# Tuning a nanobody against a helical face of acylphosphatase

The surface this nanobody covers is mostly a helical stretch at the N-terminus of acylphosphatase from Mobilitalea sibirica. It begins with greasy side chains, continues into tyrosines mixed with charged residues, and lies beside loops bearing arginines. Every structure and change in binding described here comes from computer prediction, with nothing measured at the bench.

Target sequence: MILMKFLKKMRNEYVKYQVKNIRYPEFTSGCILRKKYVFSGRVQHVGFRKEVYLIAQKIGLTGWIQNRTDGKVEAQIQGEKSKIEFLIRYMKSLKRIRITNLEEKDITILNQDNDFTII

Starting nanobody: QVQLVETGGGSVQAGDSLTLSCAASERLSSIYIVGWYRQVPGKEREPVAALLWIARATNYADSVEGRFTISRDNAKNTMYLRMSSLKPEDTAVYYCAAKNVEAPNFDLIYWGQGTQVTVSS

Numbering runs sequentially along each chain, without an antibody scheme. In the starting model, the nanobody's framework residues Tyr37 and Pro47 meet target Leu3, while its Ile33, Ala50 and Asn59 gather around target Phe6 and Met10. Other CDR2 residues cover target Glu13, Tyr14 and Tyr17, and CDR3 reaches target Tyr14, Gln18, Arg42 and Arg96. Each round makes one or more swaps in the incumbent, the best nanobody so far.

## Round 1: Asn105 to Gly

Swapping Asn105 to Gly in CDR3 leaves predicted binding about the same, so the incumbent stays. Neither residue holds a steady contact with the target. Nearby, the nanobody's Glu102 loses its hydrogen bonds to target Gln18 and the Arg96 backbone, along with its salt bridge to Arg96. That suggests these polar links contribute little.

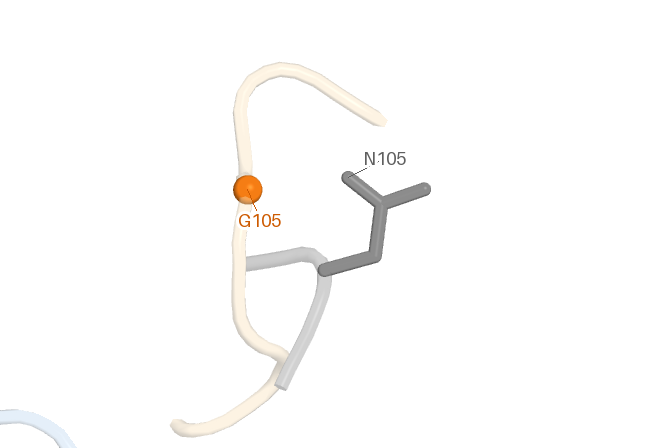
Asn105 to Gly, with the old side chain gray and the new one orange; target residues, blue in close-ups, are too distant to appear here. Throughout, dashed lines are the polar contacts of just the one model drawn; the description keeps to bonds found in a majority of the models.

## Round 2: Ile33 to Val, Val101 to Tyr, Phe106 to Ile

Ile33 to Val in CDR1, with Val101 to Tyr and Phe106 to Ile in CDR3, is expected to make little difference. Val33 still touches target Met10. Tyr101 keeps target Tyr14, lies against Arg11 and hydrogen-bonds to its backbone, while Ile106 reaches target Arg96 as well as Arg42. The nanobody's Pro47 leaves target Leu3. The added contacts bring no net gain, and the swaps are dropped.

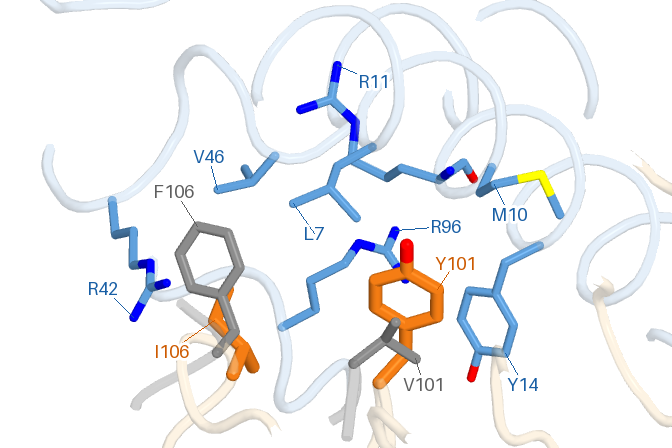
Val101 to Tyr and Phe106 to Ile, with target residues including Arg11, Tyr14, Arg42 and Arg96.

## Round 3: Ser30 to Thr, Ile33 to Pro, Asn59 to Gln

With Ser30 to Thr and Ile33 to Pro in CDR1, plus Asn59 to Gln in CDR2, predicted binding is weaker and the set is discarded. The variant cannot be placed reliably on the target. In the incumbent, Ile33 rests on target Met10, and Asn59 hydrogen-bonds to target Lys9. Proline could distort the backbone and glutamine could overreach, but no swap can be singled out.

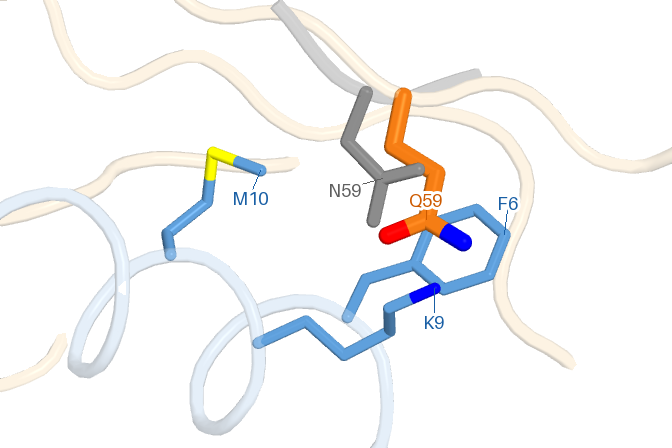
Asn59 to Gln beside target Phe6, Lys9 and Met10.

## Round 4: Phe106 to Pro

Phe106 to Pro in CDR3 is expected neither to help nor to hurt, and is not kept. The phenyl ring leans on target Arg42, whereas proline finds no lasting partner. The nanobody's Pro47 again loses target Leu3. In this pose, both contacts appear dispensable.

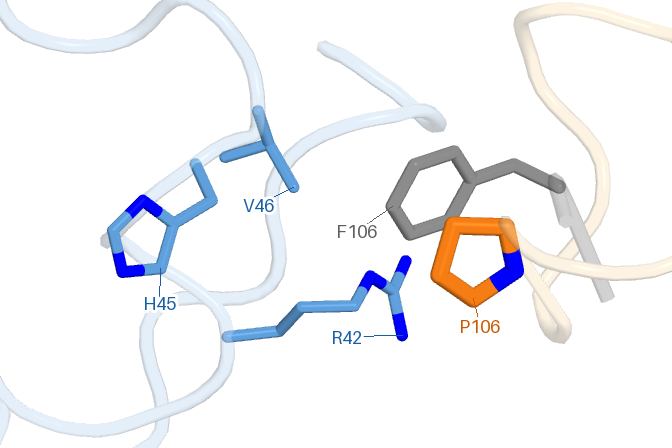
Phe106 to Pro near target Arg42, His45 and Val46.

## Round 5: Ala55 to Val, Arg56 to Gly, Pro104 to Ala

Predicted binding holds level after Ala55 to Val and Arg56 to Gly in CDR2 and Pro104 to Ala in CDR3. Valine sits on target Tyr17 just as alanine does, and position 56 has no stable contact either way. Ala104 gains a hydrogen bond from its backbone to target Arg42, while Asn59 loses its bond to target Lys9. These changes may cancel, and the incumbent stands.

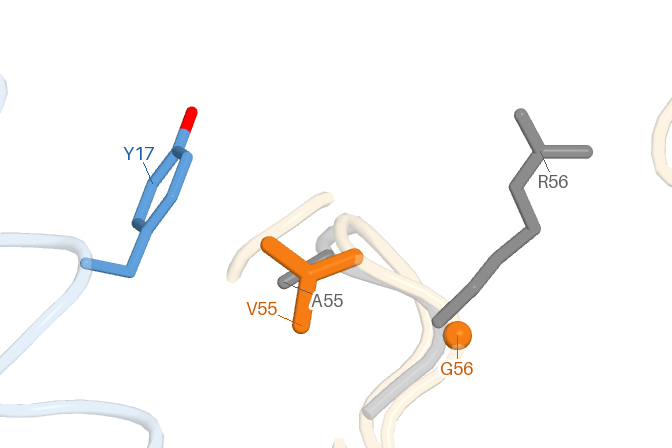
Ala55 to Val and Arg56 to Gly beside target Tyr17.

## Round 6: Ile31 to Thr

Ile31 to Thr in CDR1 makes predicted binding stronger, and this variant becomes the incumbent. Both side chains only graze target Tyr14. Elsewhere, the nanobody's Ile54 settles against that tyrosine, Leu52 leaves target Glu13, and Glu102 gives up its links to target Arg96.

A smaller, more polar residue may suit the edge of the interface and let CDR2 sit differently. That is an inference, since the direct contacts at position 31 do not explain the gain.

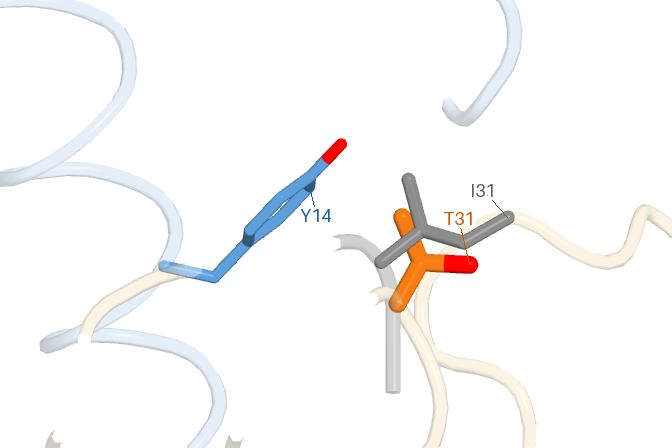
Ile31 to Thr next to target Tyr14.

## Round 7: Ala50 to Leu

Changing Ala50 to Leu in CDR2 has no clear effect on predicted binding. Leucine contacts the same target pair, Phe6 and Met10, and the nanobody's Thr31 now rests on target Tyr14. This hydrophobic patch seems to accept extra bulk without rewarding it, so Ala50 stays.

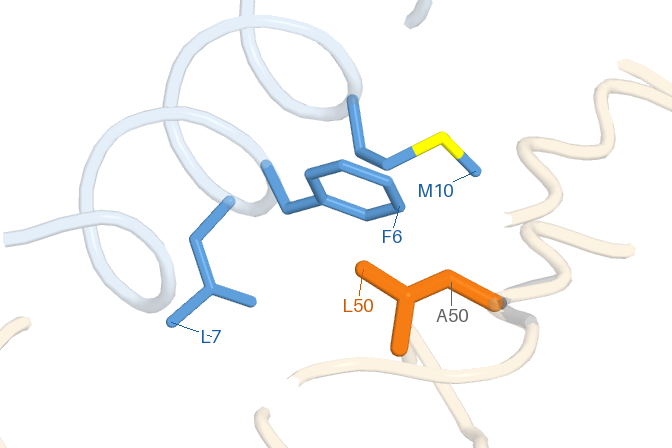
Ala50 to Leu with target Phe6, Leu7 and Met10.

## Round 8: Ile33 to Glu, Asn59 to Tyr, Ile109 to Ala

Ile33 to Glu, Asn59 to Tyr and Ile109 to Ala, one in each CDR, are together expected to hurt badly and are rejected. No trustworthy pose emerges, so only the old contacts offer clues. Glutamate would put a charge against target Met10, tyrosine might crowd target Phe6 and Lys9, and alanine could lose a glancing touch on target Leu7. Any of these might contribute.

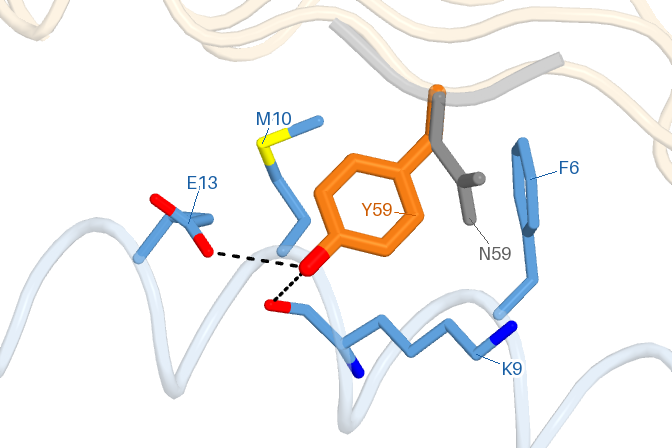
Asn59 to Tyr with target Phe6, Lys9, Met10 and Glu13.

## Round 9: Ile54 to Phe

Predicted binding is weaker with Ile54 to Phe in CDR2, so isoleucine remains. The ring keeps target Tyr14 and Tyr17 and adds Glu13, and the framework picks up target Ile2 and Phe6. However, Ala50 loses target Met10, Leu52 trades target Tyr14 for Glu13, and Ala57 comes off target Glu13. The larger side chain probably pushes its CDR2 neighbours out of a better fit.

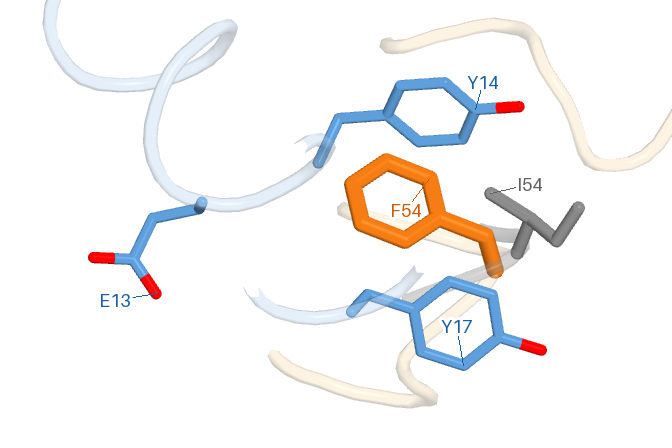
Ile54 to Phe among target Glu13, Tyr14 and Tyr17.

## Round 10: Val101 to Thr

Val101 to Thr in CDR3 is expected to hurt and is not carried forward. In the incumbent, valine spans target Arg11 and Tyr14. Threonine keeps only the tyrosine, which also loses contact with the nanobody's Ile54. Valine and threonine are nearly the same shape, so the likely problem is a hydroxyl where a methyl better suits the aromatic ring and arginine's carbon chain.

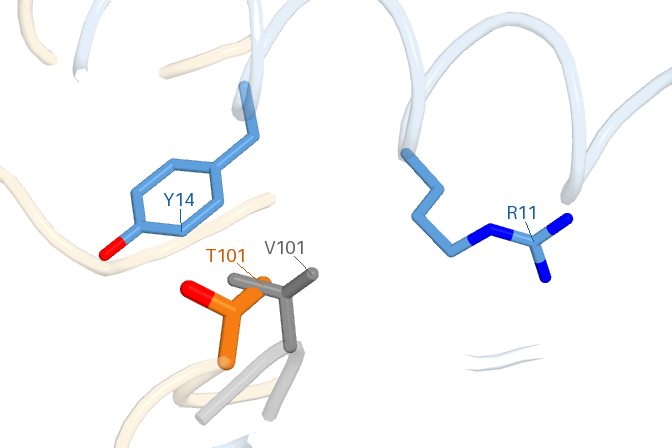
Val101 to Thr beside target Arg11 and Tyr14.

## Round 11: Pro104 to Leu

Pro104 to Leu in CDR3 leaves predicted binding essentially unchanged, and proline stays. Where proline only brushes target Arg42, leucine hydrogen-bonds to it through the backbone. Alanine makes the same kind of bond in round 5, also without a net benefit.

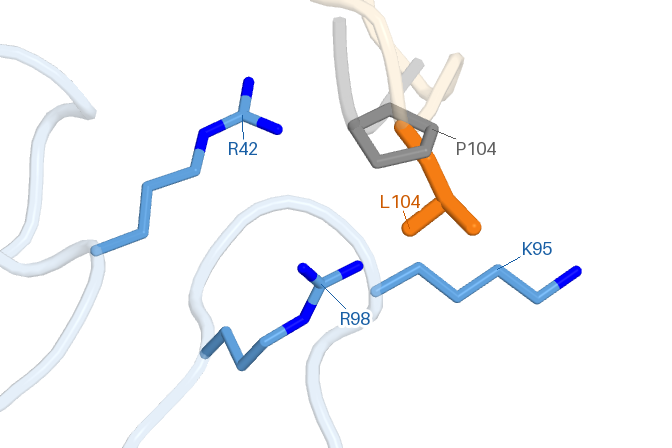
Pro104 to Leu near target Arg42, Lys95 and Arg98.

## Round 12: Lys99 to His, Ala103 to His, Asn105 to Gly

With Lys99 to His, Ala103 to His and Asn105 to Gly, all in CDR3, predicted binding is stronger. The three join Thr31 in the new incumbent. Neither histidine has a steady target contact, and Gly105 only skims target Arg42 and Val46.

The new packing comes from other nanobody residues: Thr31 on target Tyr14, Pro104 on target Arg42, and Phe106 on target Leu7. Phe106, which starts out against Arg42, lies along target Met4, Leu7, Lys8 and Arg11 in this model. The swaps plausibly favor a loop shape that fits the helix better. Gly105 alone is neutral in round 1, on an earlier background, so the credit belongs to the set.

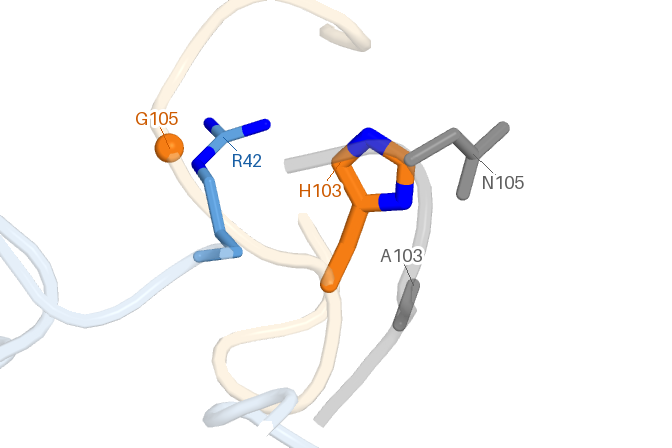
Asn105 to Gly and Ala103 to His near target Arg42, with the old binder laid onto the new pose.

## Round 13: Ile54 to Val, Val101 to Ile, Ile109 to Thr

Combining Ile54 to Val in CDR2 with Val101 to Ile and Ile109 to Thr in CDR3 gives weaker predicted binding, and the incumbent holds. Positions 54 and 101 keep their partners, but Thr109 loses a light touch on target Leu3 and Leu7. Packing also disappears between Thr31 and target Tyr14, Pro47 and target Ile2, and Pro104 and target Arg42. Together, these modest swaps appear to loosen the fit across the interface.

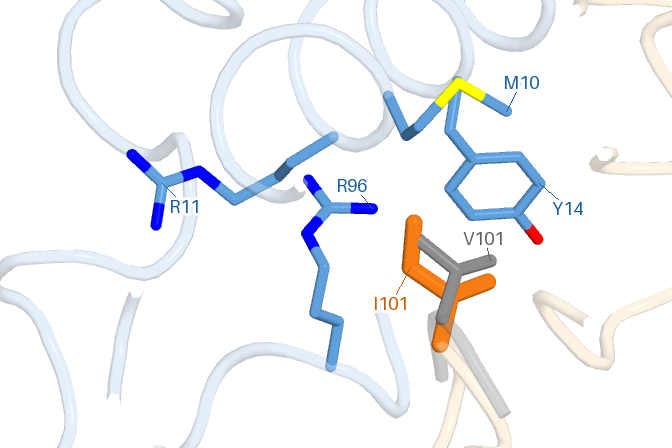
Val101 to Ile with target Met10, Arg11, Tyr14 and Arg96.

## Round 14: Ala50 to Thr

Ala50 to Thr in CDR2 is predicted to be about neutral and is not adopted. Threonine retains target Phe6 and Met10. Elsewhere, Ala57 gains target Met10, and Pro104 loses its backbone hydrogen bond to target Arg42. As with leucine, position 50 looks tolerant.

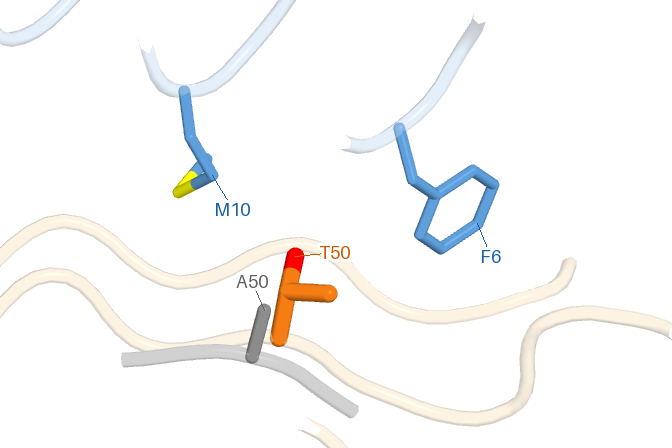
Ala50 to Thr against target Phe6 and Met10.

## Round 15: Ile33 to Val, Ala57 to Gly, Phe106 to Tyr

The trio of Ile33 to Val in CDR1, Ala57 to Gly in CDR2 and Phe106 to Tyr in CDR3 is expected to hurt, so it is set aside. Val33 keeps target Met10 but loses Leu7, and Gly57 no longer reaches target Glu13. Tyr106 leaves the helix and hydrogen-bonds to the backbone of target His45.

The nanobody's His99 and Ile109 pick up target Leu7, apparently without making up the loss. All three swaps give up helix contacts, so the blame cannot be assigned to one.

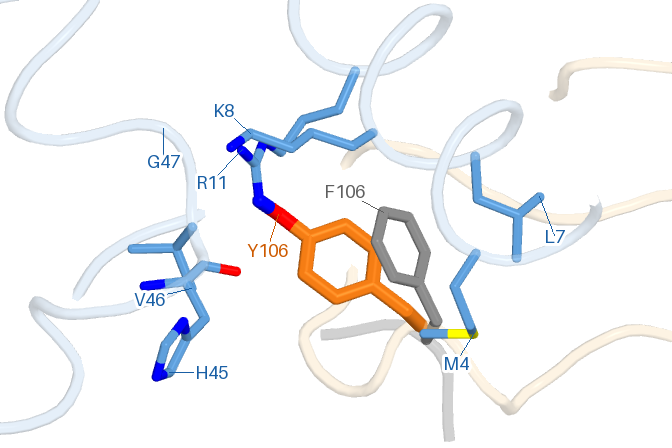
Phe106 to Tyr with target residues including Met4, Leu7, Lys8, Arg11 and His45.

## Round 16: Ile54 to Phe

On the current incumbent, Ile54 to Phe in CDR2 again makes predicted binding weaker and is dropped. Phenylalanine adds target Glu13 and a backbone hydrogen bond to Tyr17, and the framework again gains contacts. Yet Ala50 loses target Met10 and Leu52 loses target Tyr14, as in round 9, while Ile33 loses target Leu7. The repeat supports the idea that this ring displaces useful packing.

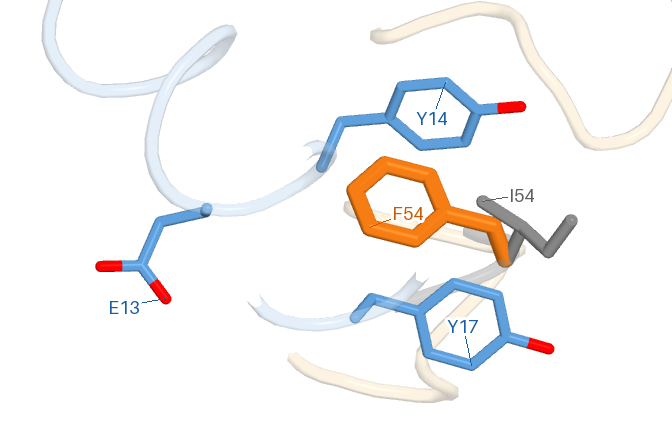
Ile54 to Phe alongside target Glu13, Tyr14 and Tyr17.

## Round 17: Leu52 to Tyr

After Leu52 to Tyr in CDR2, predicted binding is far weaker, and leucine stays. Leucine lies against target Tyr14, whereas the tyrosine variant yields no dependable pose. A long, rigid ring may not fit so close to the helix, though there are no new contacts to confirm that.

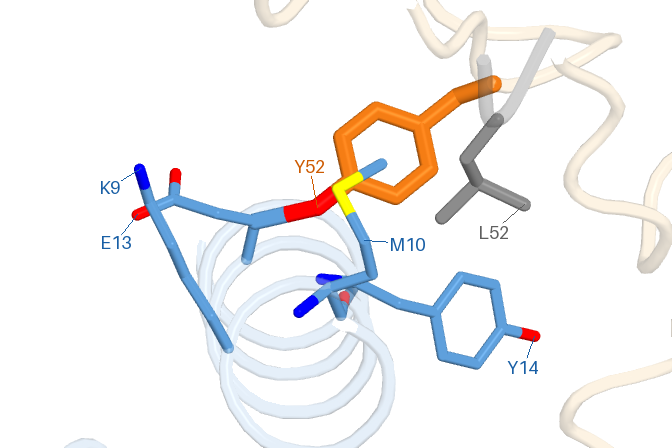
Leu52 to Tyr with target Lys9, Met10, Glu13 and Tyr14.

## What this target wants from a binder

The best design is the one from round 12, carrying Ile31 to Thr, Lys99 to His, Ala103 to His and Asn105 to Gly. Its predicted binding is far stronger than the starting nanobody's, with moderate confidence in the modelled interface.

Final nanobody: QVQLVETGGGSVQAGDSLTLSCAASERLSSTYIVGWYRQVPGKEREPVAALLWIARATNYADSVEGRFTISRDNAKNTMYLRMSSLKPEDTAVYYCAAHNVEHPGFDLIYWGQGTQVTVSS

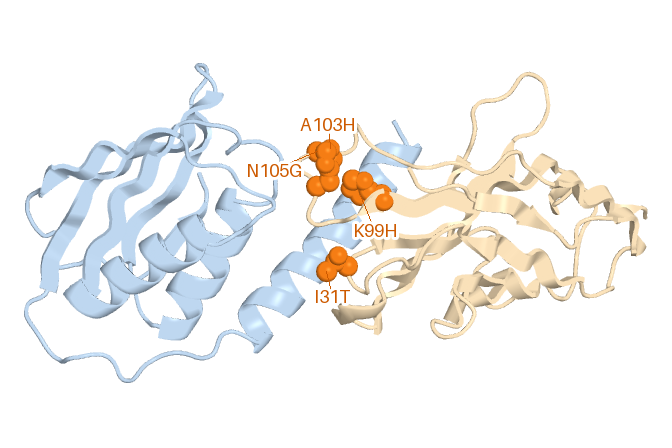
The final complex, with the target pale blue, the binder pale orange and the side chains that differ from the start as orange spheres.

The predictions favor hydrophobic cover along the early helix. Framework Tyr37, Pro47 and Trp111 cover target Ile2, Leu3 and Phe6. The nanobody's Ile33 spans target Leu7 and Met10, and Phe106 lies along target Met4, Leu7, Lys8 and Arg11. Position 50, facing target Phe6 and Met10, accepts alanine, leucine or threonine.

Around target Tyr14 and Tyr17, they favor aliphatic side chains: Leu52, Ile54 and Val101. Polar support comes from hydrogen bonds between Asn59 and target Lys9, Glu102 and target Tyr14, and the Pro104 backbone and target Arg42. Thr31 and the three CDR3 swaps seem to help mainly by positioning other residues.

The predictions argue against tyrosine at 52, phenylalanine at 54 and threonine at 101. They also suggest caution with proline or a charge at 33, larger residues at 59 and tyrosine at 106, although those appear only in combinations. Overall, they favor preserving the close fit along the helix over adding contacts elsewhere.